Scientist: The target is a DUF1934 domain-containing protein from Bacillaceae: MSAQIPVKVKVKTVINKEPFELTAFGRYSEKGDSTYLQYDEMMPEGTIHTTIKLKNGEVVILRKGAVDMRLHFITNKKTPGTFNTELGLMLTEADTKKVAIGEGQVEIHYDLDIQGSYAGTYHMNIQYEEVSE

The starting nanobody, numbered sequentially along its chain, is: EVQLVESGGGLVQPGGSLRLSCAASGFPISNYFMAWFRQAPGKEREFVAESATDDFTKYGASVVGRFTMSRDDSKNTVYLQMNSLRAEDTAVYYCAAKHMVVSPFKFRYWGQGTLVTVSS

Co-folded model of the target and the binder:
Amino acid sequence: MSAQIPVKVKVKTVINKEPFELTAFGRYSEKGDSTYLQYDEMMPEGTIHTTIKLKNGEVVILRKGAVDMRLHFITNKKTPGTFNTELGLMLTEADTKKVAIGEGQVEIHYDLDIQGSYAGTYHMNIQYEEVSE
Amino acid sequence: EVQLVESGGGLVQPGGSLRLSCAASGFPISNYFMAWFRQAPGKEREFVAESATDDFTKYGASVVGRFTMSRDDSKNTVYLQMNSLRAEDTAVYYCAAKHMVVSPFKFRYWGQGTLVTVSS
């Protein structure tokens, strides 16, 4: 695993025309042919620890803390996932239309089903850049 | 435009029943936690019920066993069936929505509320 590099991460997601965005500071690292982005969301209501893994054109997003969530994105594939909340464990399915991994940027387009029902069309853009400590 | 519109409030006698509705527009409720809260005069807002799907619902301790929350995603509407009503249930009842995935911390959308009065 390479040394962890401090990064600024911006996540912009549009869900059925509704925009959401987040800016966080985290760490970038590499292990083998995998790239990892890790950052925390610290809110009065709780903290979420997020790991984004990039490998072979695929993306895995793992969130732990106030919610636990695992999504796996493979272009043109439907993939199972989990969403564990205070209300219980729910099963998800991501129908991924696009994964594009570029220099300092990841773009993911997918439809999400939760417990077999449509739960939105997601256009997610993750940008990261190295910062000085 | 996102809206939550509650209806069905009114005056009811103790021991009676009432059914509230909350119609959502501008987003599909299927990707939101939908919830009911209430606020009595002079009191802080109180959690009543929260639902992610038909099978994933939780209730506040003061209403468990008496109130039933349900949702109809095809009509983009949630309901609150209130049975065995008590004077202490008198409050303005609010519908709220919190995105399951991107913003699961805080209820982002709120209705204007519907008044329920339980009085003989």
């Amino acid at each position: 695993m390479s040394a962890q590099i401090p990064v600024k991460v911006k996540v912009k997601t549009v869900i059925n025309k509704e925009p959401f965005e987040l800016t966080a500071f985290g760490r970038y690292s590499e292990k083998g042919d995998s790239t990892y982005l890790q950052y925390d969301e610290m809110m009065p209501e709780g903290t979420i620890h997020t790991t984004i893994k990039l490998k072979n054109g695929e993306v895995v997003i793992l969130r732990k803390g106030a919610v636990d969530m695992r999504l796996h994105f493979i272009t043109n594939k439907k993939t199972p996932g989990t969403f564990n909340t205070e209300l219980g464990l729910m099963l998800t399915e991501a129908d991924t239309k696009k994964v594009a991994i570029g220099e300092g940027q990841v773009e993911i387009h997918y439809d999400l089903d939760i417990q077999g029902s449509y739960a939105g069309t997601y256009h997610m853009n993750i940008q990261y850049e190295e910062v000085s400590e | 435009e996102v809206q939550l519109v509650e209806s069905g409030g009114g005056l009811v006698q103790p021991g009676g029943s009432l059914r509230l509705s909350c119609a959502a527009s501008g987003f599909p409720i299927s990707n939101y936690f939908m919830a009911w809260f209430r606020q009595a005069p002079g009191k802080e807002r109180e959690f009543v019920a929260e639902s992610a799907t038909d099978d994933f619902t939780k209730y506040g301790a003061s209403v468990v066993g008496r109130f039933t929350m349900s949702r109809d995603d095809s009509k983009n509407t949630v309901y609150l069936q209130m049975n065995s009503l008590r004077a202490e249930d008198t409050a303005v009842y609010y519908c709220a929505a919190k995105h399951m995935v991107v913003s699961p911390f805080k209820f982002r959308y709120w209705g204007q509320g519907t008044l329920v009065t339980v009085s003989s």

All structures and binding outcomes here are computed predictions, not measurements.

What does Ser30Asn + Arg108Val do?

Colleague: It scores level with the starting design, which remains the incumbent. In CDR1, Asn30 keeps serine's hydrogen bond to the backbone of target Tyr118. In CDR3, Val108 gives up arginine's contact with target Phe20, apparently at little cost.

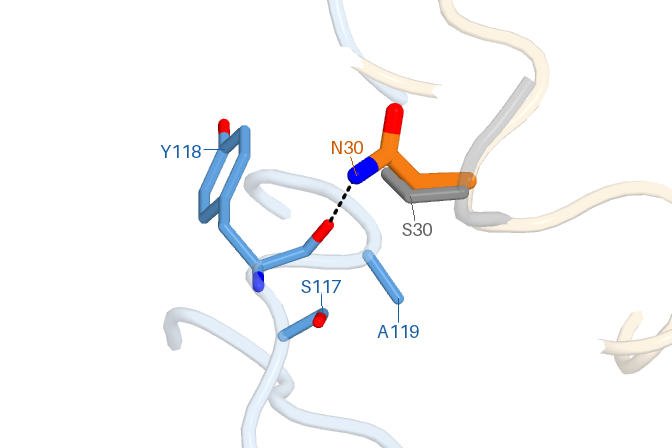
Ser30Asn beside target Ser117, Tyr118 and Ala119, with the old side chain gray, the new one orange and target residues blue. Each close-up shows one of several predicted models, with close polar atoms joined by dashes; a bond that most other predictions lack is treated as absent in the text.

Scientist: And Glu50Tyr + Val102Pro?

Colleague: That mutant scores far below the incumbent and cannot be placed reliably. Glu50, in CDR2, lay against target Leu87, near the like-charged Glu86, while Val102 met target Ile15 and Phe20. Proline restricts the backbone and lacks an amide hydrogen, so it may disrupt CDR3, but the bulky tyrosine could also be responsible.

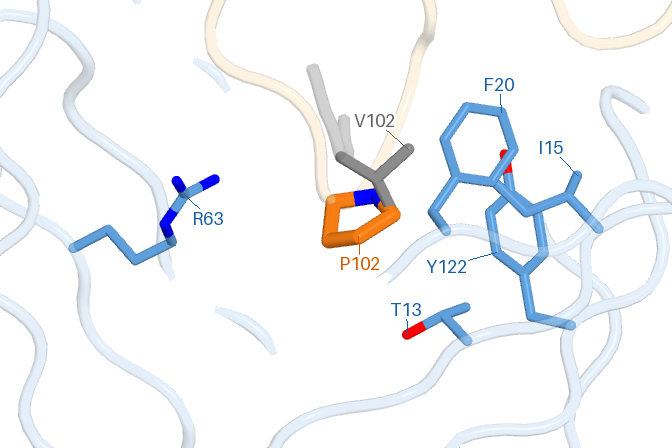
Val102Pro with target Ile15, Phe20, Arg63 and Tyr122.

Scientist: How does Thr53Trp + Ser103Phe fare?

Colleague: It is computed to be strongly unfavorable, and its placement is uncertain. Thr53 in CDR2 rested on target Gln115, and Ser103 in CDR3 only grazed target Phe20. Either site may lack room for a large aromatic ring.

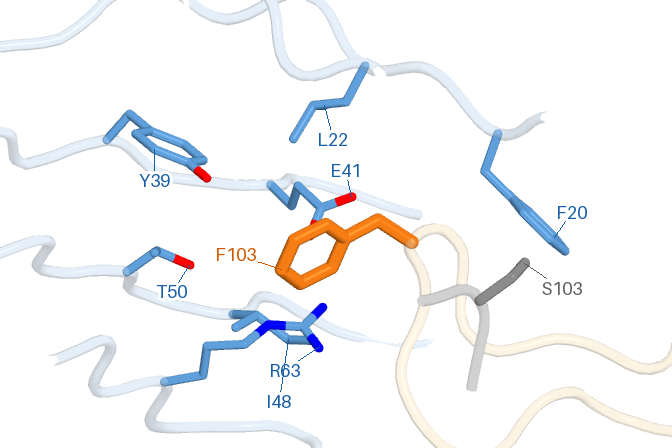
Ser103Phe, with the mutant laid onto the earlier pose, near target Phe20, Tyr39, Glu41 and Arg63.

Scientist: What about Ser30Tyr?

Colleague: It scores about even, so serine stays. Tyrosine trades the backbone hydrogen bond for one to target Asn16 and lies against target Tyr118 and Ala119. Elsewhere, binder Tyr32 settles against target Glu18, while binder Met100 leaves target Phe83. Position 30 seems to accept quite different side chains.

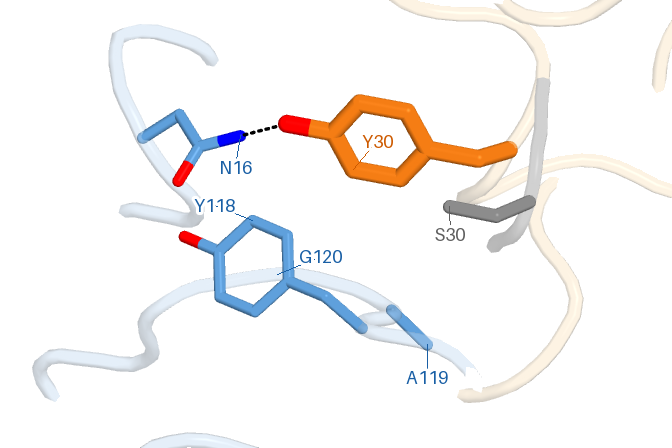
Ser30Tyr with target Asn16, Tyr118 and Ala119.

Scientist: What comes of Phe56Tyr + His99Ile?

Colleague: The pair scores far below the incumbent, with no dependable model of the complex. Phe56 in CDR2 covered the target's Leu87 to Met90 stretch and Gln115. His99 in CDR3 sat against target Ile15, Phe20 and Tyr122. Branched isoleucine might fit there less well than a flat ring, though the added hydroxyl at 56 cannot be cleared.

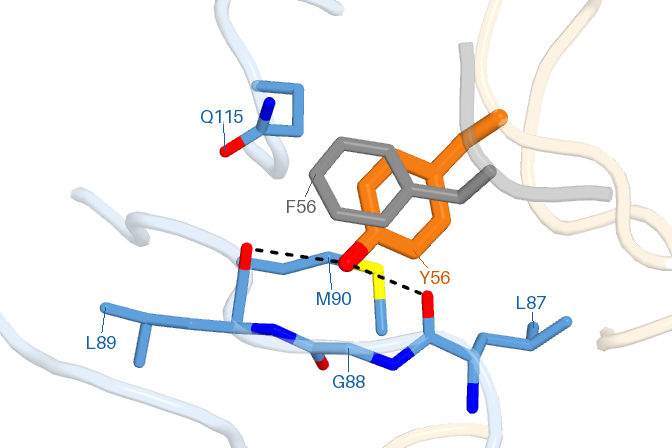
Phe56Tyr with target Leu87, Leu89, Met90 and Gln115.

Scientist: And Ser103Asn + Phe105Leu, both in CDR3?

Colleague: This mutant is computed to be favorable and becomes the incumbent. Asn103 reaches target Met43. Leu105 keeps phenylalanine's contacts with target Met43, Glu45, Ile48 and Ala66, and adds Gly46 and Val67. Binder Val102 leaves target Ile15 but gains a backbone hydrogen bond to target Arg63. The loop may seat better, although neither change can take the credit alone.

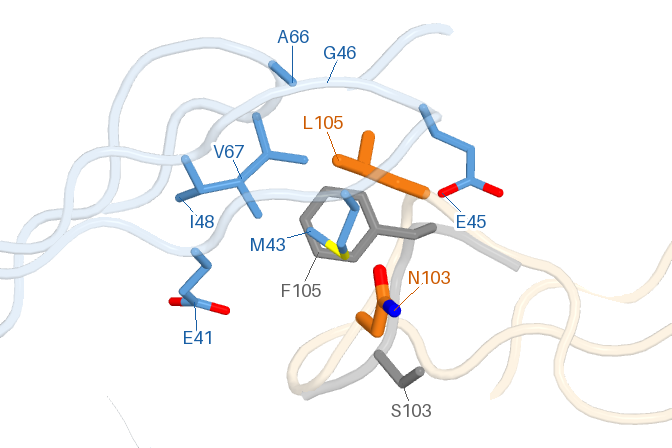
Phe105Leu and Ser103Asn with target Met43, Glu45, Ile48, Ala66 and Val67.

Scientist: Where does Thr53Ser + Arg108Tyr land?

Colleague: It scores below the new incumbent. Neither side chain at 53 holds a steady contact in this background. Arg108, however, now forms a salt bridge with target Glu18 besides touching Phe20, whereas tyrosine merely brushes target Met43. Losing that charge pair may matter. The mutant that tolerated valine came from a design without the bridge.

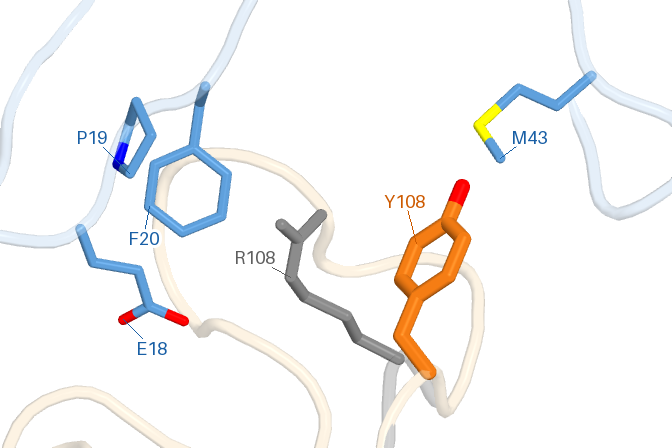
Arg108Tyr with target Glu18, Phe20 and Met43.

Scientist: What about Pro28Ser + Asn31Thr in CDR1?

Colleague: It scores above the incumbent, and both changes carry forward. Position 28 only skims target Asn16 either way. Thr31 loses asparagine's hydrogen bond to the backbone of target Ala119, but stays against that residue and adds Ile15, a plausible partner for its methyl group. Binder Pro104 gains target Phe83, while binder Leu105 leaves Met43. Removing the proline could also contribute by relaxing CDR1.

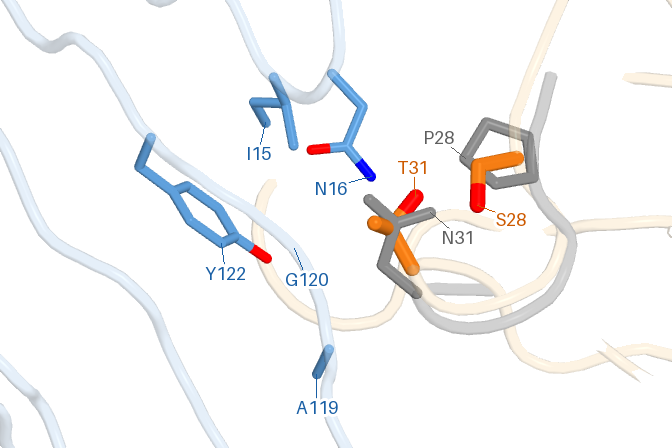
Asn31Thr and Pro28Ser with target Ile15, Asn16 and Ala119.

Scientist: How about Phe27Gly + Phe56Glu?

Colleague: The result is computed to be roughly neutral, so neither is kept. Position 27 in CDR1 hardly meets target Glu18 before or after. Glu56 loses target Leu87, retains Met90 and Gln115, and adds a hydrogen bond to Gln115. Among other shifts, binder Arg108 switches its salt bridge from target Glu18 to Glu45. A ring at 56 looks dispensable here, which casts more suspicion on His99Ile in the earlier pair.

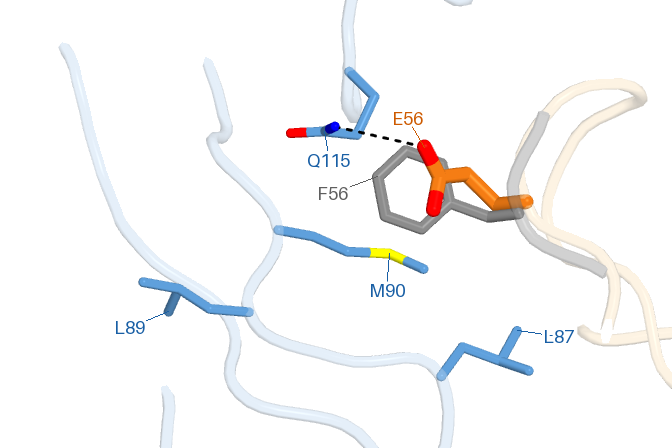
Phe56Glu with target Leu87, Met90 and Gln115.

Scientist: And Lys98Gln + His99Trp in CDR3?

Colleague: That is computed to be highly unfavorable, and the nanobody finds no convincing position. Glutamine lacks the charge for Lys98's salt bridge to target Glu86, and tryptophan may crowd histidine's place against target Ile15, Phe20 and Tyr122. Both mutants replacing His99 fall far behind, but each carries a second change.

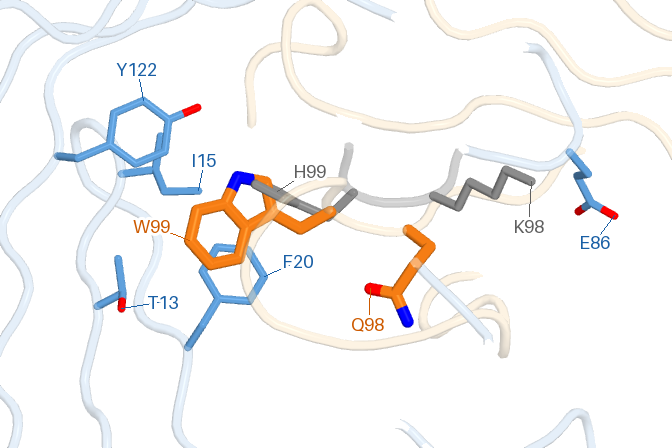
His99Trp and Lys98Gln with target Ile15, Phe20, Glu86 and Tyr122.

Scientist: What does Val101Phe do?

Colleague: It scores below the incumbent. This CDR3 position keeps its backbone hydrogen bond to target Arg63 and its contacts with Met69 and Tyr122, and the ring adds Phe83, Leu112 and Ile114. Binder Phe56 and Met100 gain contacts too. But binder His99 loses target Tyr122, Pro104 loses Phe83, and Leu105 loses Ile48. The larger side chain seems to make room by displacing its neighbors.

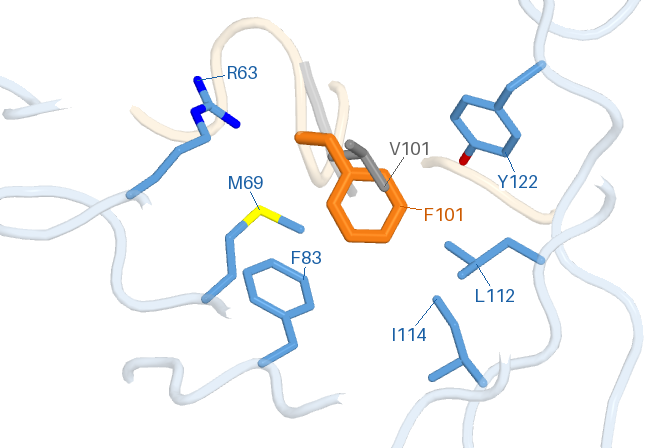
Val101Phe with target Arg63, Met69, Phe83, Leu112, Ile114 and Tyr122.

Scientist: What happens with Phe33Asn + Glu50Ala?

Colleague: The pair is computed to be unfavorable. Phe33, in CDR1, spanned target Phe83, Thr85, Leu87 and Met90, while Asn33 and Ala50 scarcely reach Leu87. Contacts also shuffle along CDR3. Uncovering that largely hydrophobic patch probably outweighs any relief from removing the negative charge near target Glu86.

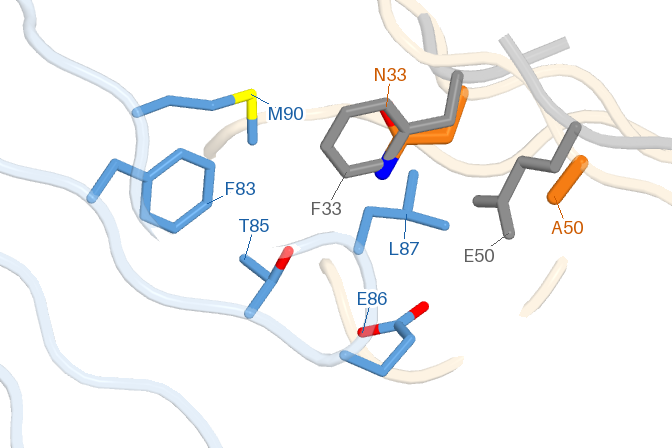
Phe33Asn and Glu50Ala with target Phe83, Thr85, Glu86, Leu87 and Met90.

Scientist: And Leu105His?

Colleague: Histidine scores below leucine. It keeps target Glu45, Ile48 and Ala66, and gains Met43 but loses Val67. The starting phenylalanine also missed Val67, so an aliphatic side chain may suit this mostly nonpolar site better than a ring does.

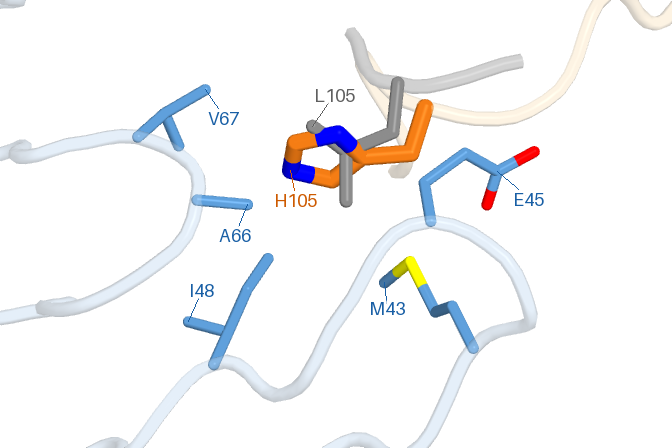
Leu105His with target Met43, Glu45, Ile48, Ala66 and Val67.

Scientist: How does Asp54Asn in CDR2 compare?

Colleague: It scores above the incumbent and replaces it. Neither residue makes a lasting contact with the target, so the contacts do not explain the gain. Removing a negative charge could help against an acidic target, but that is conjecture.

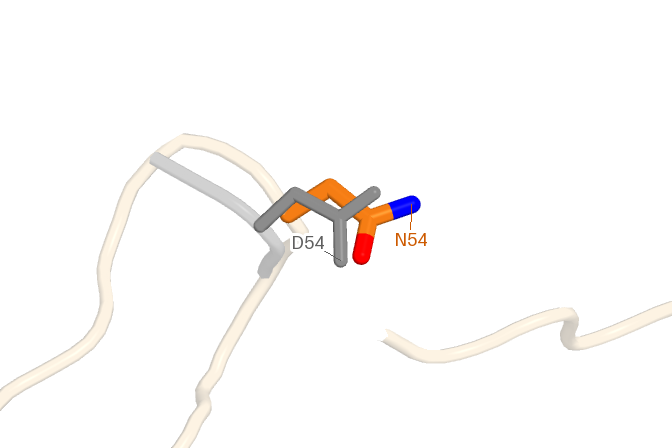
Asp54Asn, with no target residue close enough to be drawn.

Scientist: What about Pro104Leu in CDR3?

Colleague: It scores far below the incumbent. Proline nestled against target Val67 and Phe83, whereas leucine only glances off Met43. Binder Val102 loses its backbone hydrogen bond to target Arg63, Asn103 loses Met43, and Phe33 loses Thr85, despite some new contacts from Val102 and Leu105. Proline probably holds the loop in shape as well as fitting the surface.

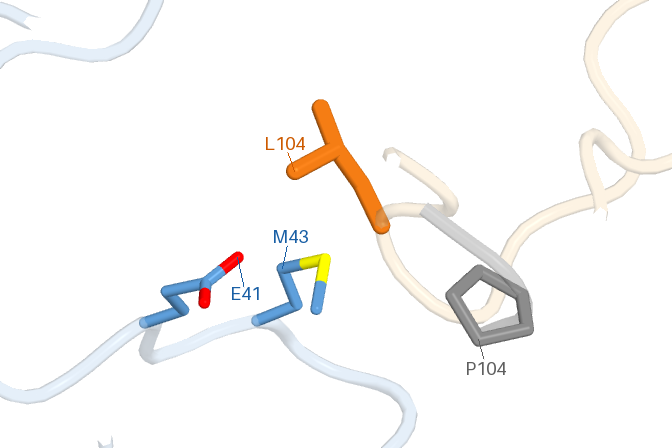
Pro104Leu, with the old binder laid onto the new pose, near target Glu41 and Met43.

Scientist: Which design is best overall?

Colleague: The one carrying Pro28Ser + Asn31Thr + Asp54Asn + Ser103Asn + Phe105Leu. It scores far above the start, and its interface is predicted with confidence.

Its sequence is: EVQLVESGGGLVQPGGSLRLSCAASGFSISTYFMAWFRQAPGKEREFVAESATNDFTKYGASVVGRFTMSRDDSKNTVYLQMNSLRAEDTAVYYCAAKHMVVNPLKFRYWGQGTLVTVSS

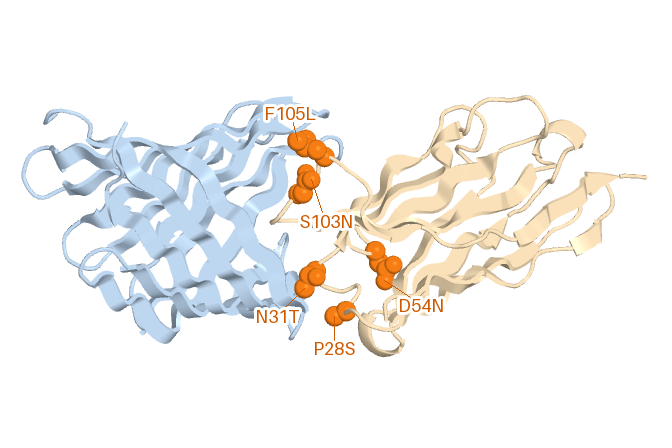
The whole final complex, with the target pale blue, the binder pale orange and side chains that differ from the start as orange spheres.

Scientist: So what does this target want from a binder?

Colleague: The predictions favor a CDR3 that fits its hydrophobic surface closely. That means compact Val101 against target Met69 and Tyr122, rigid Pro104 against Val67 and Phe83, and aliphatic Leu105 against Ile48, Ala66 and Val67. The backbones of binder residues 101 and 102 should hydrogen-bond to target Arg63.

With less certainty, since they changed only in pairs, the predictions favor His99 against target Ile15, Phe20 and Tyr122, aromatic Phe33 over the Phe83 to Met90 patch, and modest polar side chains at 31 and 103. Positive charges at binder 98 and 108 can pair with target Glu86 and Glu18. Neutral asparagine is preferred to aspartate at 54, while 30 and perhaps 56 allow some freedom.

Avoid extra bulk at 101, histidine at 105 and losing the proline at 104, and be wary of proline at 102 or large rings at 53 and 103. Added contacts seem to help only when the rest of the loop stays seated.